The target was a DUF1579 domain-containing protein from Bacteroidota.

Target sequence: MKKMYTLALLAVGMLSFNANAQTEEEKAWMAYMTPGQQHQLLAEETGNWDCEMKFWMVPGAPPETYKSVADIKMVMGGRYQESRYSGSMMGMPFEGLSTVAYDNAAKKFISTWVDNMGTGMMVMYGNLSKDGKTITFNGEMTDPMTGKPCKVREVYTIVDKNTRKLEMFDTKDGKEVKSMEIVMKRRA

Starting minibinder sequence: GGMFGKQMIISIYMMKVMQLKMRKDAGMDKEEVKEEKKKLFELGERMYEVHNDEKAYKVLKSMVERV

Folding the sequences together gives this model.
Amino acid sequence: MKKMYTLALLAVGMLSFNANAQTEEEKAWMAYMTPGQQHQLLAEETGNWDCEMKFWMVPGAPPETYKSVADIKMVMGGRYQESRYSGSMMGMPFEGLSTVAYDNAAKKFISTWVDNMGTGMMVMYGNLSKDGKTITFNGEMTDPMTGKPCKVREVYTIVDKNTRKLEMFDTKDGKEVKSMEIVMKRRA
Amino acid sequence: GGMFGKQMIISIYMMKVMQLKMRKDAGMDKEEVKEEKKKLFELGERMYEVHNDEKAYKVLKSMVERV
């Protein structure tokens, strides 16, 4: 019997197994790779947004306020949201880039942030609230002044179709302090 | 996506220091430089007072002193 017939029988057996039965592993892989409702939620943010950014240099004092524009789009077949921020802060260019995923296997949102003010990358994980109006992200970042880790929490609020609010809370002596807020308005 | 608020706060402080240095080098009034440096020292102290972090305070102080 030629080697070719032996390999062909093995190939047919493997194809028959795959064609006749979808294993729990194959079902899990299909679910993992297929964009769903959470990806559609991210896609609803596509477009250009005017952003008002507030930073509390000192807790309880008036914030420093700056403006930027966010360009939000879906990439990789609707699987990832990319948001590019641009603006000016004190006459200097500001740039930021965010990527948001929803991992269907882990059942979590994953958010990353990089900008032209540092060399780190912030990675946060979050879930949508039961009412569908907020995503609370939690992560950790190295404090650039101390070199020590600090915990960060972001509350992302879907105010309405054309309005988003993002609030950042840093931990200080075991207590949270609001350090930043962005209000985003969809550009007409 | 979120922005790291503490990093941005530190970056804003550093931008204030750099702007003062640029204005000084461009001929800013000497007494005005002195007043602005005082304001930056006070802001830096308030930003990190609760942390009691000597390393962070030394960095902030050094930045303003070099203006």

All structures and outcomes below are a model's predictions, plausible but untested by experiment.

The first mutant, H51Y, came out about level with the starting design in the prediction. On the binder's second helix, H51 had only grazed target K172. The tyrosine hydrogen-bonded to the backbone of target W56, and binder V50 reached target V177, but these contacts brought no net benefit. The starting design remained the template.

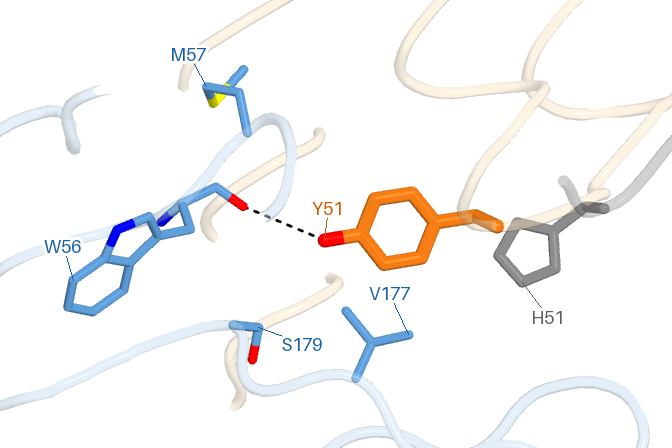
H51Y near target W56, M57 and V177, with the old binder overlaid on the new pose, the old side chain gray, the new one orange and target residues blue. Throughout, dashed lines are the polar contacts of just the one model drawn; the text counts only contacts that most of the models share.

I9R, in the first helix, came out ahead in the prediction and became the template. The isoleucine had rested against target M57 and S179. Arginine kept the M57 contact and formed a salt bridge with target D170, probably because its long chain offers both a nonpolar surface and a charged tip. Elsewhere, binder K55 gained target M145 and binder M8 lost target F94.

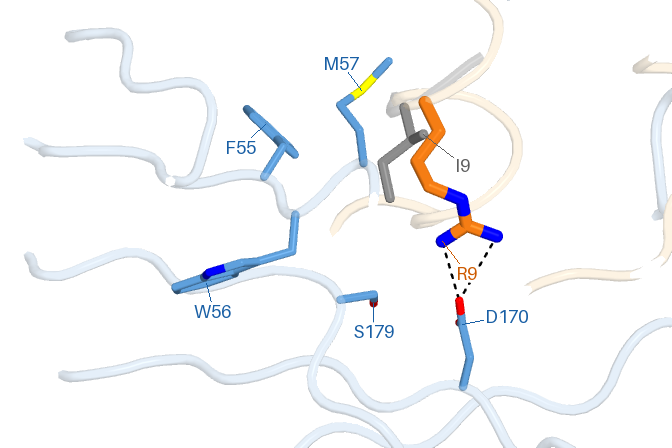
I9R with target M57, D170 and S179.

With G2F, the mutant fell behind the template. In the binder's N-terminal loop, G2 had made a backbone hydrogen bond to target E154. Phenylalanine gave that up for contacts with target Y156 and L166, while binder Q19 lost target M90. The loop may need glycine's small size or backbone freedom more than extra hydrophobic contact.

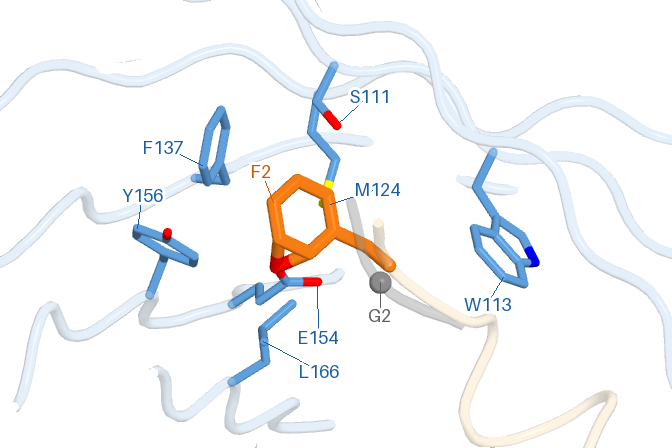
G2F with target E154, Y156 and L166.

K16I came out far behind, and the model could not place it reliably. In the first helix, K16 had formed a salt bridge with target E64 and lain against target M90. A short, branched, uncharged side chain cannot supply that bridge, which may have contributed to the drop.

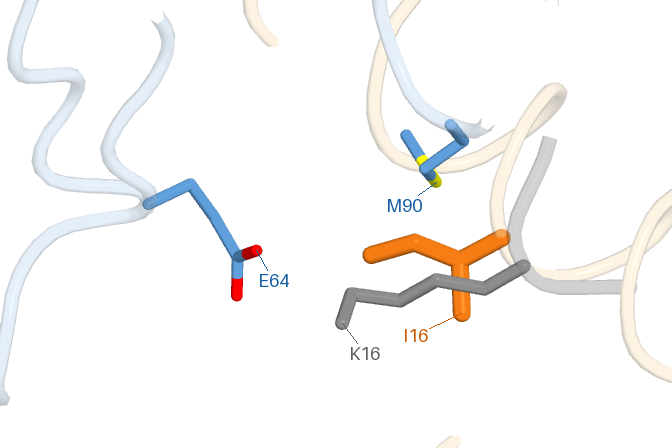
K16I with target E64 and M90.

The prediction put I12E behind the template. I12, midway along the first helix, had sat among target F55, M57, E64, Y66 and M89. Glutamate retained several of these neighbors and hydrogen-bonded to Y66, but brought a negative charge close to E64. Repulsion in largely nonpolar surroundings probably outweighed the new bond.

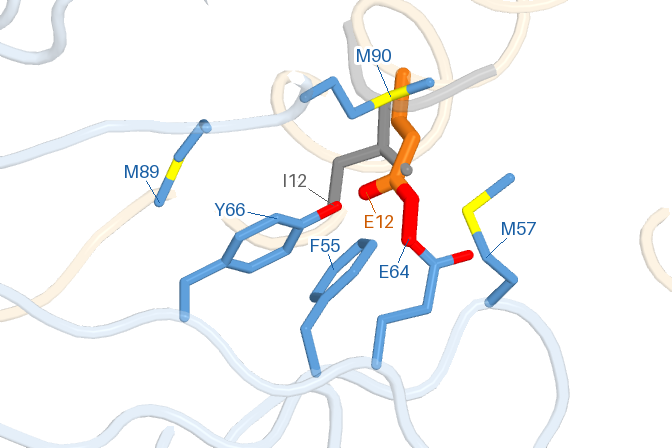
I12E among target F55, M57, E64, Y66 and M89.

Q7N also came out behind. Near the start of the first helix, Q7 had hydrogen-bonded to target D115. Asparagine carries the same amide on a chain one carbon shorter, and it lost that bond, only brushing target M141. Binder K6 also lost its packing against target D143. The amide apparently needed glutamine's reach.

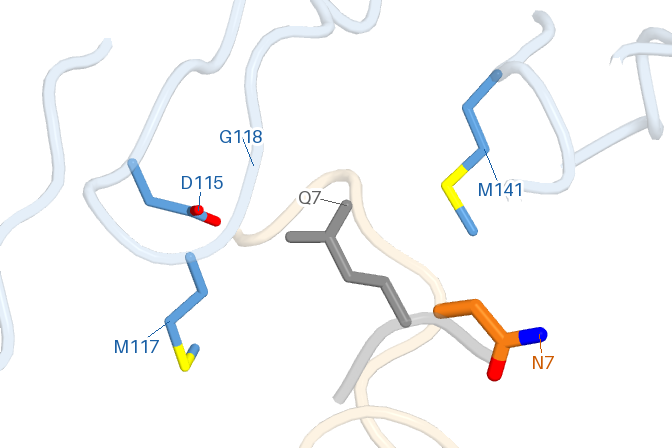
Q7N with target D115 and M141.

F4W landed far behind in the prediction. In the N-terminal loop, F4 had nestled among target M141, D143, P144, C150 and V152. Tryptophan kept them all and added target T142, but binder I10 and A56 both lost target M145. The larger ring may have disturbed the fit against that target loop, though these changes hardly explain so large a drop.

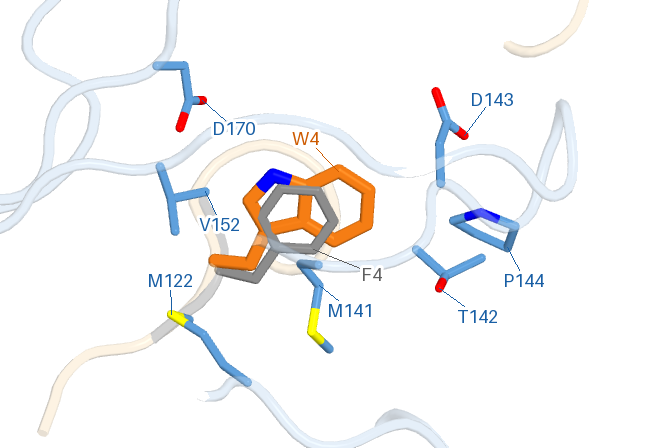
F4W with target M141, T142, D143, P144 and V152.

The double replacement R9D/M47I came out far behind, with no trustworthy model of the complex. Binder R9 and second-helix M47 had both touched target M57, and R9 had paired with target D170. Aspartate would face D170 with a like charge, a plausible penalty, but its effect could not be separated from that of M47I.

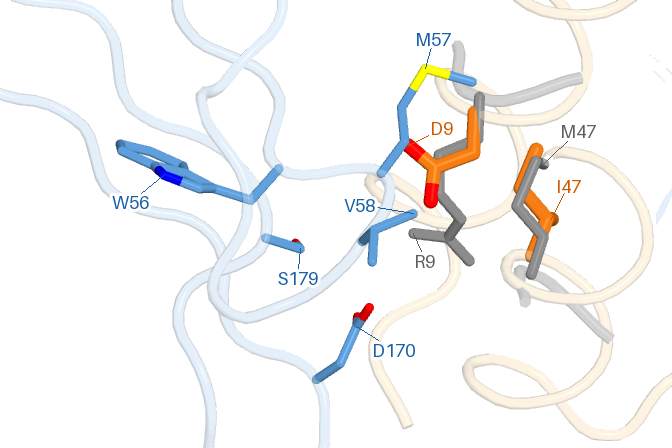
R9D/M47I with target M57, V58 and D170.

S11D finished about even with the template and was not carried forward. Serine and aspartate both lay against target M117, so this first-helix position seemed to tolerate a small charged side chain without profiting from it.

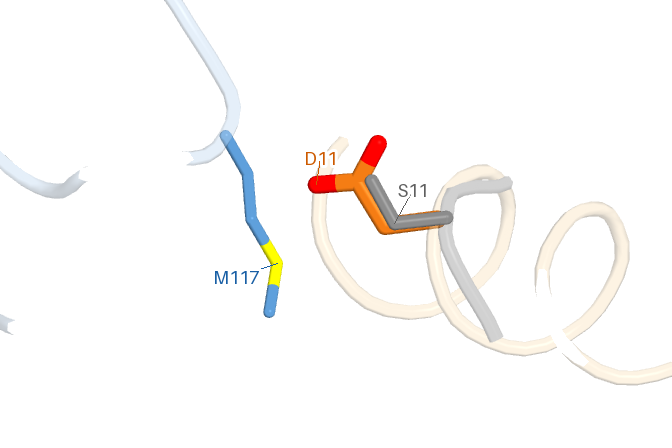
S11D beside target M117.

I12Y came out behind in the prediction. The tyrosine kept target F55 and M57 and hydrogen-bonded to target E64, but lost isoleucine's contacts with target Y66 and M89. Binder K16 also lost its salt bridge to E64. As with glutamate, a new hydrogen bond apparently did not compensate for the fit of a compact aliphatic side chain.

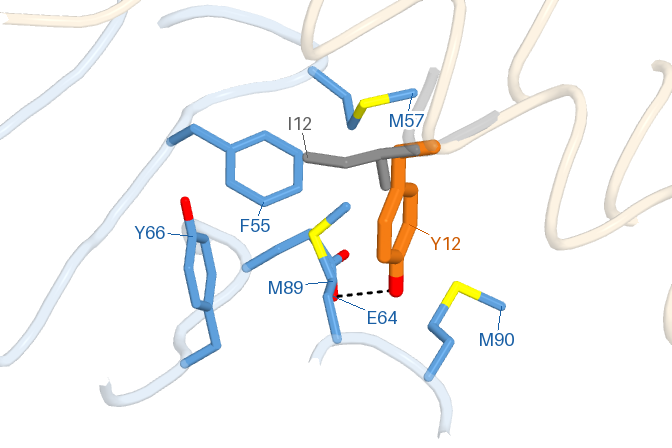
I12Y among target F55, M57, E64, Y66 and M89.

Combining F4W/L43G left the mutant far behind, and its placement on the target was uncertain. Besides enlarging the ring at position 4, it removed a second-helix leucine that had touched target M57, and glycine tends to weaken helices. F4W had already fared poorly alone, so the cost of L43G remained unknown.

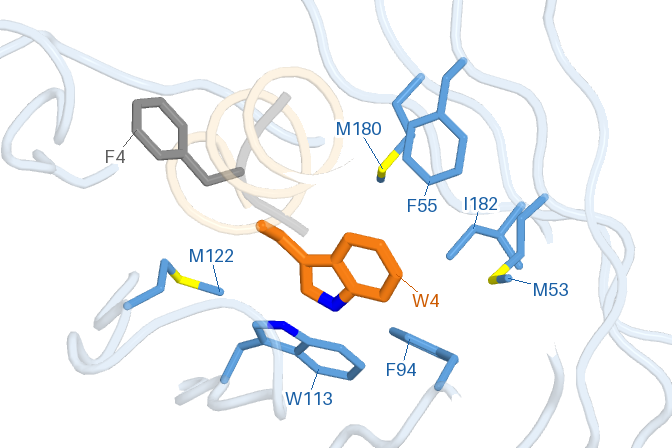
The F4W replacement of F4W/L43G, with target F55, F94, W113 and M122.

G2Y/K55L came out behind the template. Y2 exchanged glycine's bond to target E154 for a backbone-to-backbone hydrogen bond with target K151. Binder M3 left target F55, F94 and W113 for M141, D143 and P144, suggesting that the N-terminal loop had been rerouted. In the third helix, L55 touched target M145 just as lysine had. The contacts pointed toward position 2, although neither replacement was tested alone.

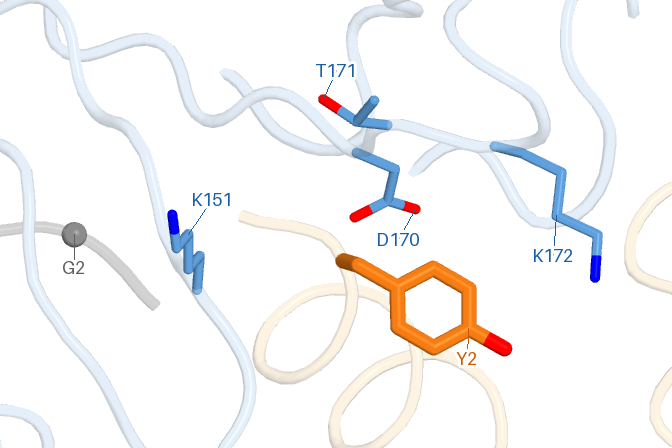
G2Y with target K151, D170 and K172, the old binder overlaid on the new pose.

H51Y, now made on the template carrying I9R, came out ahead in the prediction and was kept. Histidine and tyrosine both hydrogen-bonded to the backbone of target M57, but in the mutant, binder M47 and V50 also met target V58. Tyrosine may have helped seat the second helix against this loop. The same replacement had made no difference in the starting design, so its value seemed to depend on the background.

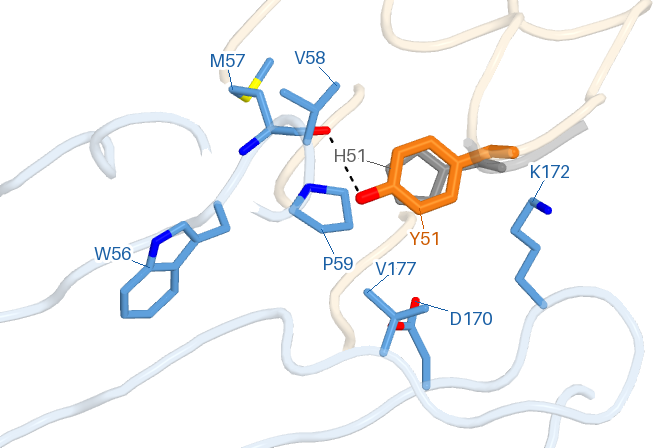
H51Y with target M57, V58 and P59.

M3P/K55P moved ahead in the prediction and became the new template. P3 kept methionine's contacts with target F55, W113 and M180, though not F94, and binder P55 stayed against target M145. Binder F4 gained target M122, K6 gained target P144, and Q7 gained target M117. Proline restricts the backbone and might have steadied the N-terminal loop or the start of the third helix, but the gain could be credited only to the pair.

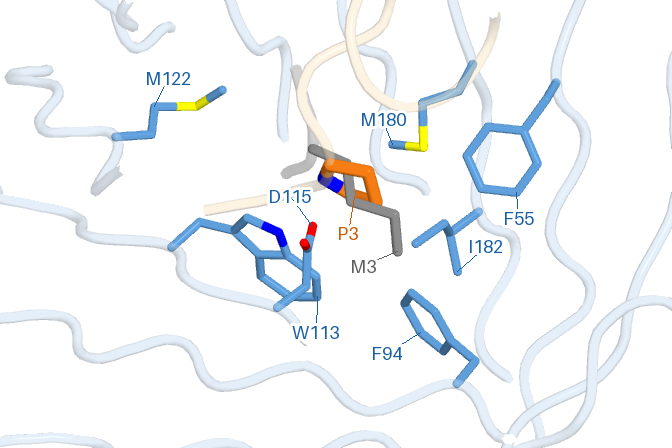
The M3P replacement of M3P/K55P, with target F55, F94, W113 and M180.

G2M came out behind. Methionine preserved the backbone bond to target E154 and spread over target L166, M168, M180 and I182, among others, while binder P3 lost target F55. Losing the E154 bond therefore could not explain every setback at position 2. A large side chain disturbing the loop fitted the variants better.

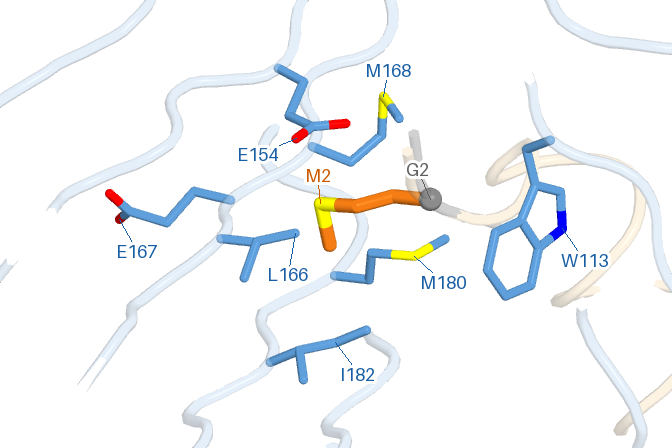
G2M with target E154, L166, M168, M180 and I182.

For Q7H/K16Y, the predicted result was again behind the template. Histidine kept glutamine's hydrogen bond to target D115 and contact with target M117. Tyrosine stayed against target M90 but turned lysine's salt bridge with target E64 into a hydrogen bond. Binder I10, I12 and Y51 lost packing against target M145, M90 and M57, respectively. The missing charge may have mattered, though either replacement could have been responsible.

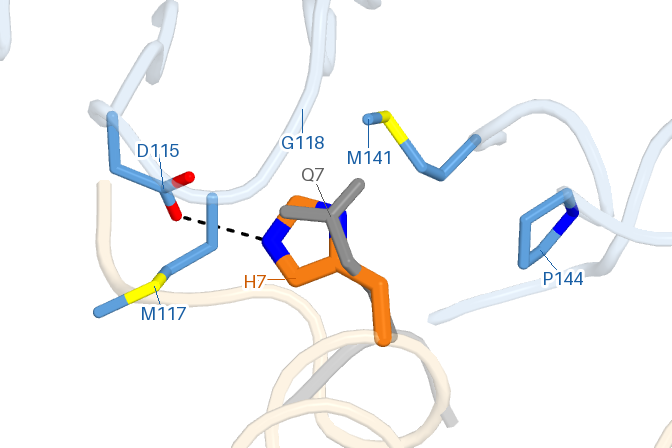
The Q7H replacement of Q7H/K16Y, with target D115 and M117.

M8W came out neither ahead nor behind, and the template stayed. In the first helix, M8 had touched target F55, M89 and M117. Tryptophan added target M53, F94 and M180 and a hydrogen bond to target D115. However, binder G1 lost its backbone bond to target S98, P3 lost target F55, and I12 lost target E64. The gains and losses seemed to cancel.

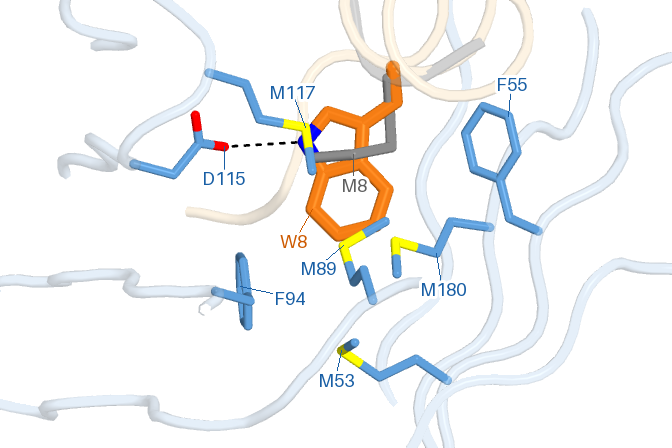
M8W among target M53, F55, M89, F94, D115 and M117.

Q7R fell far behind in the prediction. Arginine turned glutamine's hydrogen bond with target D115 into a salt bridge and bonded to the backbone of target M117. Meanwhile, binder G1 lost its bonds to target S98 and S111, and P3 shifted from target F55 toward M141 and C150. The longer side chain probably displaced the N-terminal loop, at a cost the salt bridge could not repay.

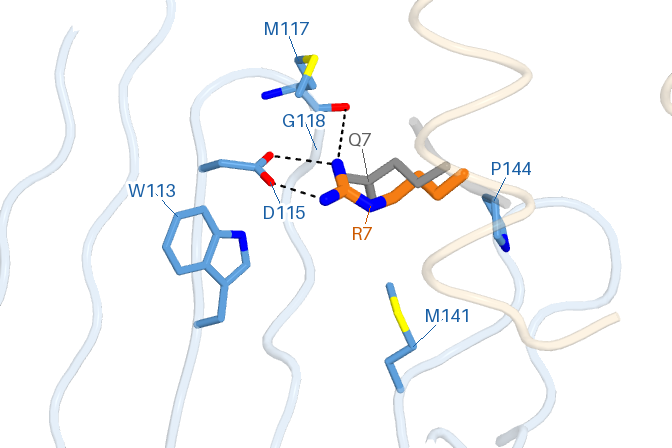
Q7R with target D115, M117 and M141.

The best design carried M3P/I9R/H51Y/K55P. It came out far ahead of the starting design in the prediction, with a confidently modeled interface.

Final sequence: GGPFGKQMRISIYMMKVMQLKMRKDAGMDKEEVKEEKKKLFELGERMYEVYNDEPAYKVLKSMVERV

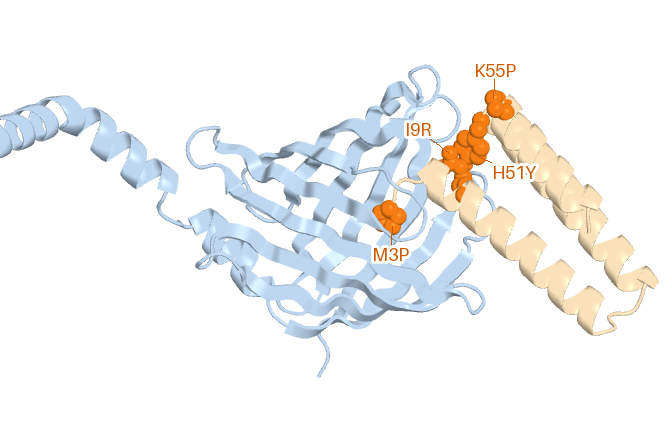
The final complex, with the target pale blue, the binder pale orange and the side chains that differ from the start as orange spheres.

The predictions favored a binder whose N-terminal loop and first helix closely fitted the target's methionine-rich surface. In the loop, that meant G1 and G2 bonding through their backbones near target S98, S111 and E154, P3 against target F55 and W113, and phenylalanine at position 4 beside target M141 and V152. Along the helix, nonpolar M8, I12 and M15 covered the patch around target F55, M89 and M117. Polar side chains needed suitable length and charge: glutamine at 7 for target D115, arginine at 9 for target D170, and lysine at 16 for target E64. Binder L43, M47 and Y51 gathered around target M57, while I10, P55 and A56 met target M145. The prolines were favored as a pair, and Y51 only once R9 was present.

The predictions argued against large side chains at binder position 2, tryptophan at 4, asparagine or arginine at 7, glutamate or tyrosine at 12, and removing the charge at 16. Positions 8 and 11 tolerated the replacements tried. Added contacts generally did not help when they came at the expense of existing ones, especially those of the N-terminal loop.